# Mutating a nanobody against a PadR-type transcription regulator

The target was a bacterial protein containing a PadR N-terminal domain, annotated as a transcription regulator. The site was a mostly helical surface with a few loop residues at its edges, and the binder was a 118-residue nanobody. Every structure and binding outcome described here was computed, not measured.

Target sequence: MQRLTRTTTRTLVAFLEGPGSWRYGYDLMKAADISSGTLYPLLARLTDAGWLESRWEESELPGKPRRQLYRLTATGRVQARHALERAQESWLRPPRPREA

Starting nanobody: QVQLQESGGGLVQPGGSLRLSCIASGRLSMVIAMGWFRQVPGKERTFVSGISLILGTTYYVNSVKGRFTISRDRAKNTVYLQMNSLKPEDTAVYYCAARNVRDDSDYWGQGTQVTVSS

A model of the two together, with the target as the first chain:
Amino acid sequence: MQRLTRTTTRTLVAFLEGPGSWRYGYDLMKAADISSGTLYPLLARLTDAGWLESRWEESELPGKPRRQLYRLTATGRVQARHALERAQESWLRPPRPREA
Amino acid sequence: QVQLQESGGGLVQPGGSLRLSCIASGRLSMVIAMGWFRQVPGKERTFVSGISLILGTTYYVNSVKGRFTISRDRAKNTVYLQMNSLKPEDTAVYYCAARNVRDDSDYWGQGTQVTVSS
């Protein structure tokens, strides 16, 4: 069982708060409180694993570049929920003494 | 910062019931779980029950399964612990706790005394 990193956990929580919603990378950076240098490699790994799908925004405004949108796939929703359940079981077990 | 305020403790006879409440306030984004721990003097704080705020999954220590029920009211940012069929060994200070993954911190209330005595 692979443990989630803290940044992966925050990103998955952000997606699961609005399941089925398409999200811009900048919005995910703000919701998960992580940098672009951390977020975009993570989005790439999740997409490669089949957890995310991406598309370009549909609006074609003159002079503005199109932005990518991301969403959990059906597989991604199942896997993200399972990963969070495993992480939360570790938190919900008897606590270690002197926790910060 | 997350603030937690418990209520609902008290003195009750064996077999009785109490309902604990925990109201959360402050920066609640990325609070992914809330729960209850309890502590008997001279012993470590131990897990009683928890609930995932994202997934809705509930957890219980074996000694309370079937007697205690954790639930939440999302609109009120409140988590409840319904305690039925109380036993003297349930006597403890009950603490509300929250896990916030934004700052990787656990937050605690000040505790509420539950005493089960004939």

Numbering runs sequentially along each chain, not by an antibody scheme. At the start, the nanobody's CDR1 lay against target R10, V13, A14, Q88 and W91. CDR2 covered target V13, L16 and the stretch from R81 to L92, while CDR3 reached W91 and made salt bridges to target R6 and D33. All mutations were in the nanobody, each trial building on the best design so far, the parent.

## Trial 1: M34L/L55A/D106Y

Introducing M34L/L55A/D106Y gave no real shift in predicted binding, and the parent stayed. In CDR2, L55 had covered target R81, L84 and E85; alanine reached only E85, but neighbouring I54 picked up the other two. Y106 found target W91 and P95, L34 grazed W91, and the salt bridge to target D33 disappeared. Gains and losses may have cancelled.

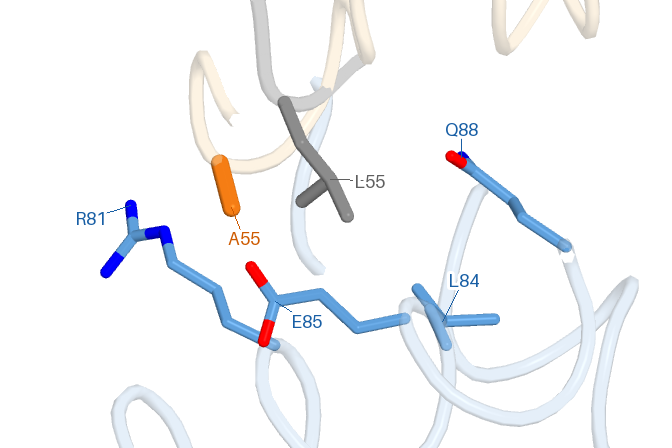
L55A beside target R81, L84, E85 and Q88, with the old side chain gray, the new one orange and target residues blue. Throughout, dashed lines are the polar contacts of just the one model drawn; the text goes by what most predictions agree on, which may be fewer bonds.

## Trial 2: I32N

With I32N, the target was predicted to be held more weakly. In CDR1, I32 had rested against target V13 and Q88, with a backbone hydrogen bond to Q88. The variant could not be placed reliably, but a polar amide was probably a poor partner for the valine.

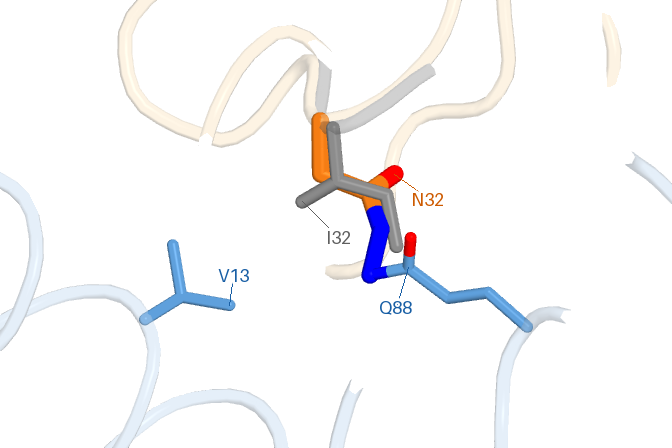
I32N with target V13 and Q88.

## Trial 3: D106T

The D106T variant was expected to bind more tightly, and became the parent. Neither residue at this CDR3 position touched the target consistently, and the only other change was that V101 left target R10. The contacts did not explain the gain.

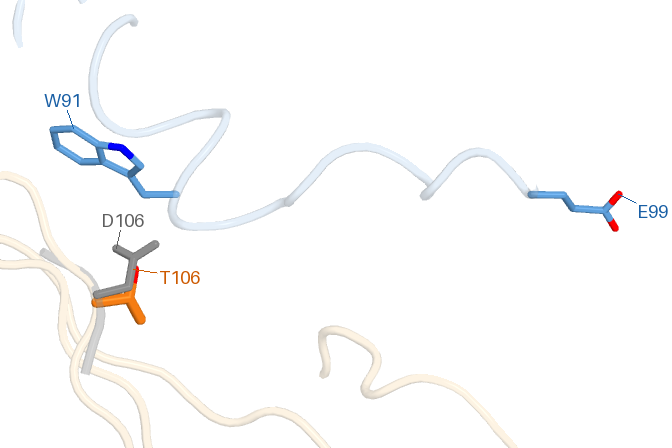
D106T with target W91 and E99.

## Trial 4: L55M/R102L/D104Y

L55M/R102L/D104Y made the binder much less potent in the prediction, with no dependable binding mode. The mutations removed R102's salt bridge to target D33, replaced the leucine lying across target R81, L84 and E85, and neutralized D104, which had brushed target R6. Their effects could not be separated.

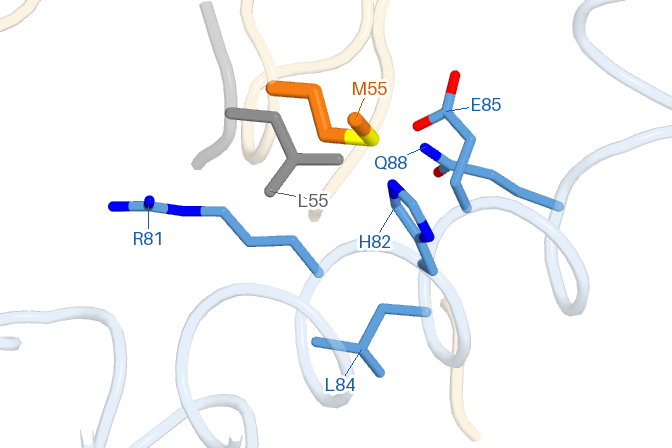
L55M with target R81, L84, E85 and Q88.

## Trial 5: A33I

Introducing A33I improved predicted binding, and it was carried forward. In this parent, the CDR1 alanine had touched target L92. Isoleucine met target W91 instead, and framework F37 joined it there, while F47 lost target R93. The larger hydrophobic side chain probably helped enclose the tryptophan ring.

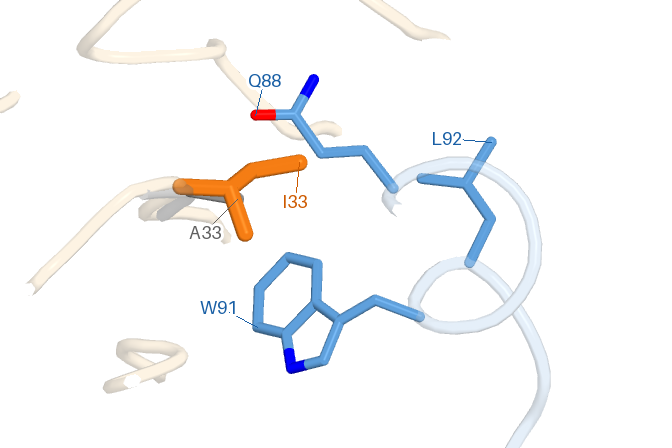
A33I with target Q88, W91 and L92.

## Trial 6: A98V

With A98V, the computed hold on the target weakened, and the mutation was dropped. Alanine and valine at this CDR3 position both only skimmed target W91, so the extra bulk bought no contact. Why it hurt was unclear.

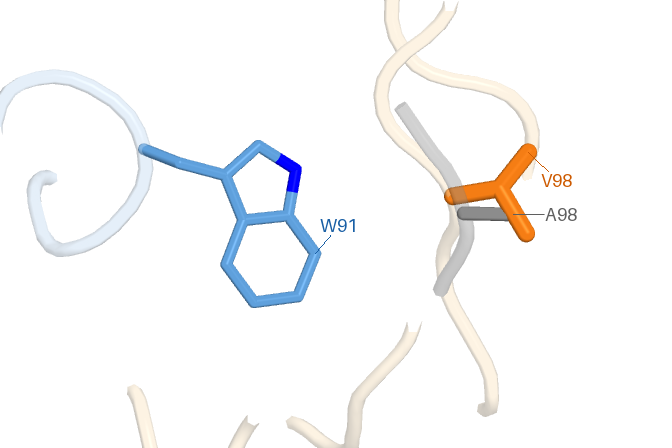
A98V with target W91.

## Trial 7: S29D/Y59F/R102N

The S29D/Y59F/R102N variant was expected to bind far less tightly than the parent, and its placement was uncertain. S29 in CDR1 had had no regular partner, Y59 in CDR2 had leaned on target L92, and R102 had paired with target D33. An added charge, a lost hydroxyl or the lost salt bridge could each have contributed.

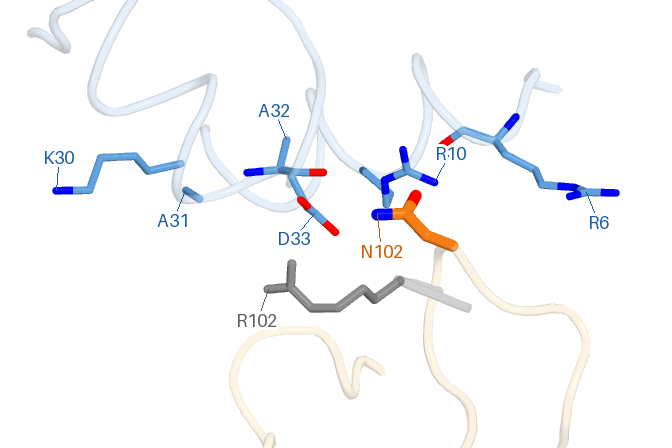
R102N, laid onto the parent's pose, with target R6, R10, A31, A32 and D33.

## Trial 8: S29D/I32Q/L55D

S29D/I32Q/L55D left the binder much less potent in the model, without a trustworthy pose. Besides charging position 29, it made two hydrophobic contact residues polar: I32, against target V13 and Q88, and L55, against target R81, L84 and E85. An aspartate beside L84 and acidic E85 looked unfavorable, though it was not tested alone.

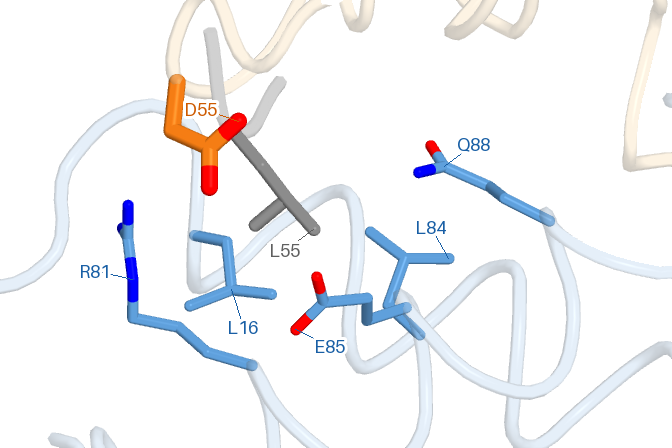
L55D, laid onto the parent's pose, with target R81, L84, E85 and Q88.

## Trial 9: I32V/R99Y/R102N

Introducing I32V/R99Y/R102N improved predicted binding, and all three entered the parent. The smaller V32 traded target V13 and Q88 for L84. Y99 kept the arginine's contact with target W91, now offering an aromatic ring. N102 gave up the salt bridge to target D33, but touched target A32, hydrogen-bonded to the backbone of target A31 and bonded to target R6 through its own backbone.

Elsewhere, hydrogen bonds appeared from the M30 backbone to target E17 and from Y59 to target Q88. No single mutation could be credited, but the salt bridge was evidently dispensable in this setting.

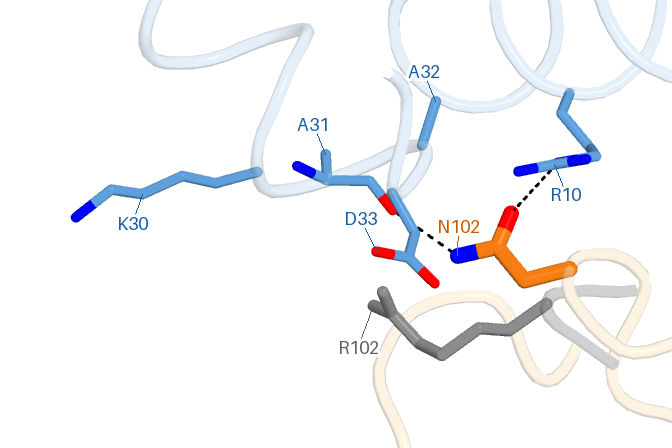
R102N with target R10, A31, A32 and D33.

## Trial 10: S105L

With S105L, the target was predicted to be held far more weakly, so the parent stayed. Neither side chain at this CDR3 position had a lasting target contact. Yet M30 lost its bond to target E17, V32 left target L84 and F37 left target W91, suggesting an indirect disturbance of the fit.

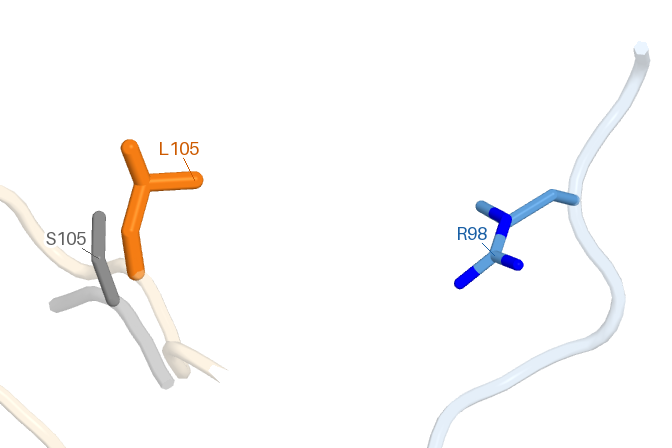
S105L with target R98.

## Trial 11: A97F/V101M/Y107L

The A97F/V101M/Y107L variant was expected to bind much less tightly, and was set aside. In CDR3, A97 had sat against target W91, whereas phenylalanine met target P95. M101 kept valine's contact with target V13 and added R6 and W91; position 107 stayed clear of the target. The nanobody shifted and F37 lost W91, perhaps because the larger residues crowded the tryptophan.

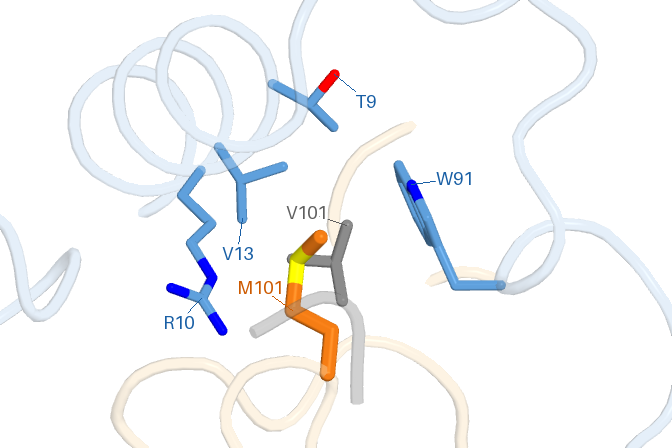
V101M with target T9, R10, V13 and W91.

## Trial 12: M30G/V32I/I33A

M30G/V32I/I33A made the binder far less potent in the prediction. M30 had spanned target R10, V13, A14 and A31 and bonded to E17; glycine kept none of this. I32 exchanged target L84 for V13 and W91, while the binder's A33 lost target Q88, kept W91 and gained L92. The pose moved, plausibly because CDR1 had lost so much hydrophobic surface.

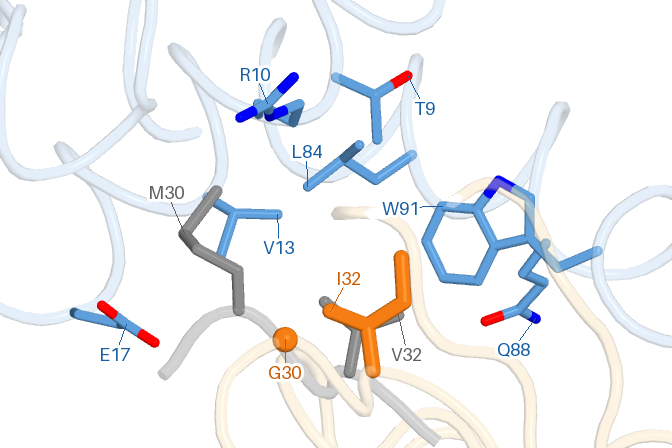
M30G and V32I with target R10, V13, E17, L84, Q88 and W91.

## Trial 13: I51R

Introducing I51R brought a decline in predicted binding. This CDR2 position engaged the target neither before nor after, but M30 lost target R10 and E17, and N102 lost its bond to target R6. Position 51 usually faces a nanobody's core, where arginine might have unsettled the loops.

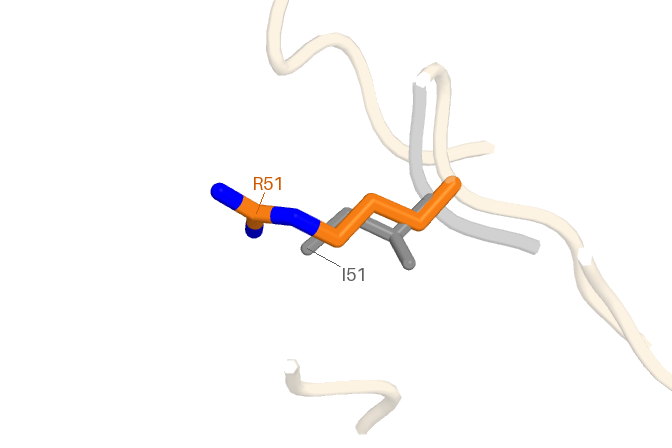
I51R, with no target residue near enough to be drawn.

## Trial 14: M30G/V32I/T106D

With M30G/V32I/T106D, the modelled hold on the target was far weaker. Glycine again forfeited all of M30's contacts, and I32 moved from target L84 to V13 and Q88. In this parent T106 both hydrogen-bonded to target W91 and nestled against it; aspartate kept only the bond. Losing the methionine was a likely cause, though never isolated.

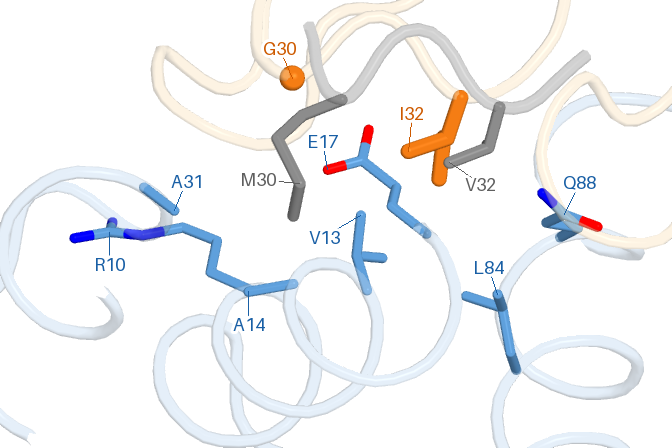
M30G and V32I with target R10, V13, A14, E17, L84 and Q88.

## Trial 15: M30F

The M30F variant was expected to bind far less tightly than the parent. Phenylalanine retained target R10 and V13 and gained A32, but lost A14, A31 and the backbone bond to E17. N102's bond to target A31 went too. Hydrophobicity alone seemed insufficient: flexible methionine probably followed this surface better than a rigid ring.

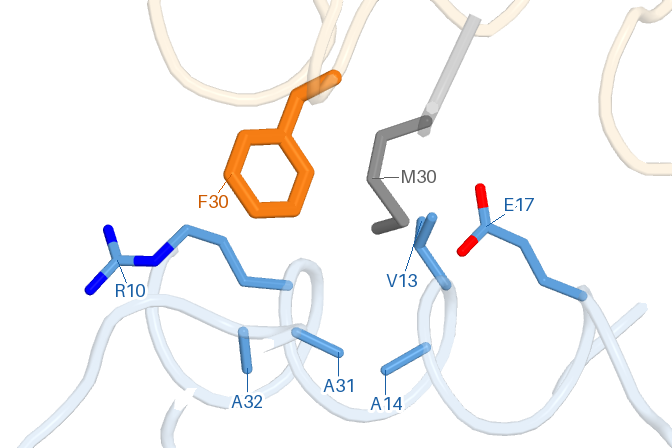
M30F with target R10, V13, A14, E17, A31 and A32.

## Trial 16: Y107E

Y107E sharply reduced the binder's predicted potency. Neither residue made a persistent target contact, yet N102 slipped from target A31 and A32 toward R10. The tyrosine may have supported the shape of CDR3, although the contacts hardly accounted for so large a loss.

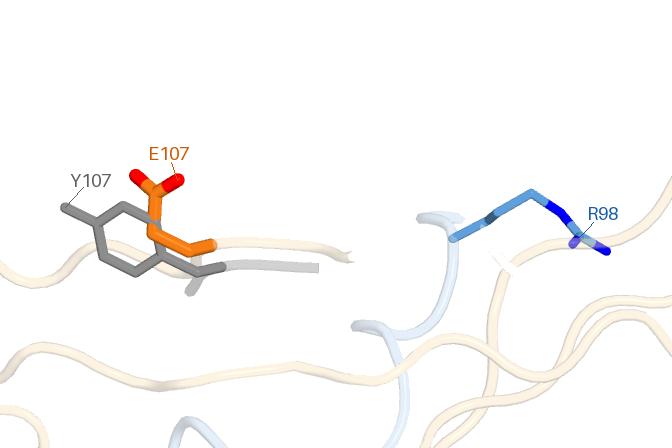
Y107E with target R98.

## Trial 17: A97M

Introducing A97M caused a large decline in predicted binding. Methionine only grazed target W91, where alanine had fitted closely. As in the variant carrying F97, F37 lost W91 and V32 left target L84. The tryptophan appeared to need the room that a small residue left it.

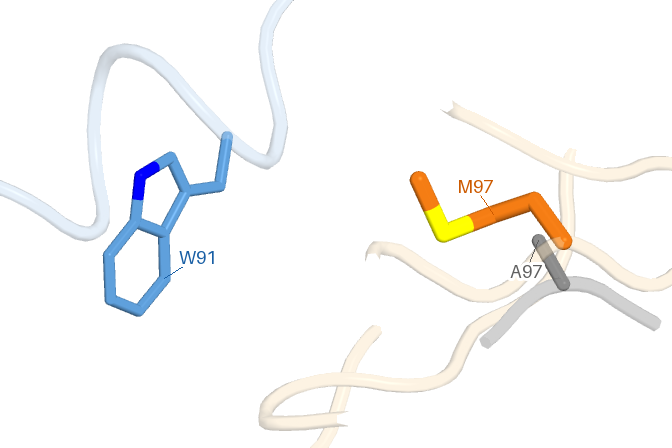
A97M with target W91.

## Trial 18: S29D

With S29D, the target was predicted to be held much more weakly. In this parent S29 hydrogen-bonded to target E17; aspartate scarcely reached it, and neighbouring M30 lost target A14 and E17. Repulsion between the two carboxylates was the likely reason, and may also have contributed in trials 7 and 8.

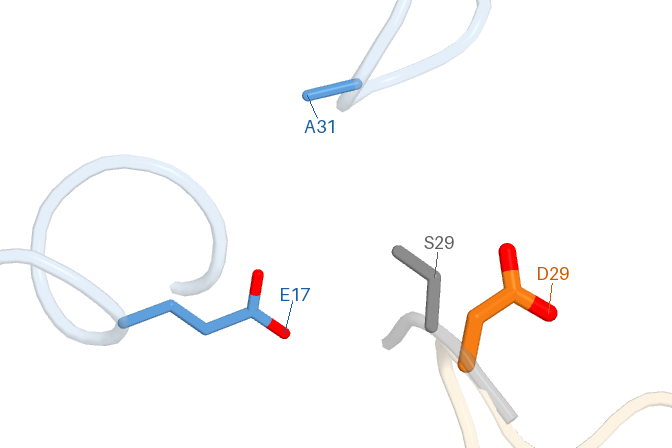
S29D with target E17 and A31.

## Trial 19: M30F/I33V/S52Q

The M30F/I33V/S52Q variant was expected to bind far less tightly, and was not kept. V33 preserved isoleucine's contacts with target Q88 and W91, and Q52 in CDR2 preserved serine's hydrogen bond to Q88. F30 again gained target A32 but lost A14, A31 and E17. Since M30F alone had been very costly, it could have explained this result.

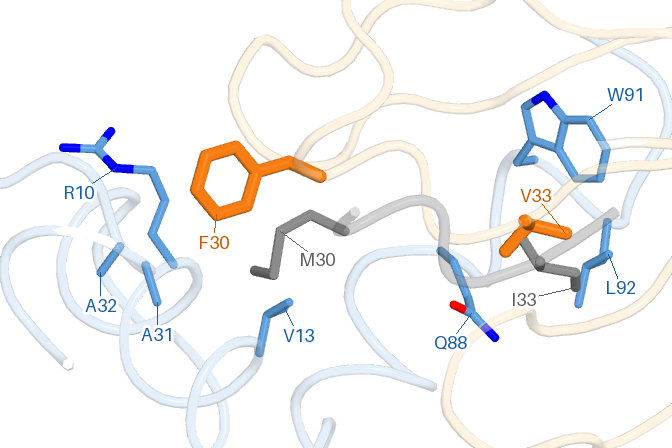
M30F and I33V with target R10, V13, A32, Q88 and W91.

## The resulting design

The best design came from trial 9 and carried I32V/A33I/R99Y/R102N/D106T. It was predicted to bind far better than the starting nanobody, with a confidently modelled interface.

Final nanobody: QVQLQESGGGLVQPGGSLRLSCIASGRLSMVVIMGWFRQVPGKERTFVSGISLILGTTYYVNSVKGRFTISRDRAKNTVYLQMNSLKPEDTAVYYCAAYNVNDDSTYWGQGTQVTVSS

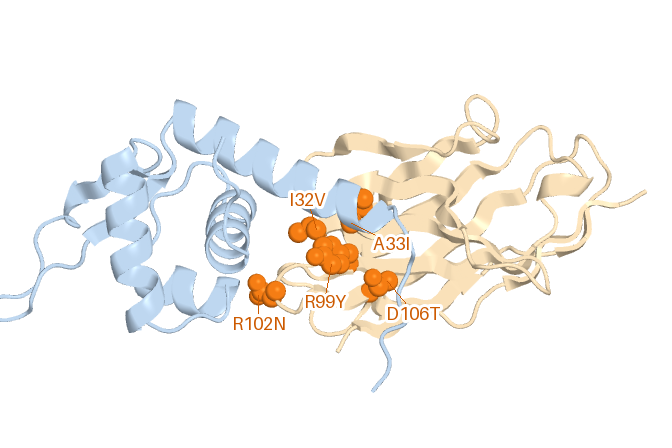
The whole final complex, with the target pale blue, the binder pale orange and side chains that differ from the start as orange spheres.

## What this target wants from a binder

The predictions favored a close, largely hydrophobic enclosure of target W91, built from the binder's I33, F37, Y99, T106 and a small A97. They also favored flexible methionine at binder position 30, across target R10, V13, A14 and A31, with S29 and the M30 backbone hydrogen-bonding to target E17.

Aliphatic side chains at binder positions 32, 54 and 55 suited the patch around target L84, although alanine at 55 was tolerated in one combination. Binder S52 and Y59 supplied hydrogen bonds to target Q88, while F47 and Y59 covered target L92. Neutral N102 served beside target A31 and A32 without a salt bridge.

The predictions disfavored an acid at binder position 29, glycine or phenylalanine at 30, polar amides at 32 and extra bulk at 97 or 98. They also argued against I51R, S105L and Y107E, each of which weakened computed binding from a position with no direct hold on the target.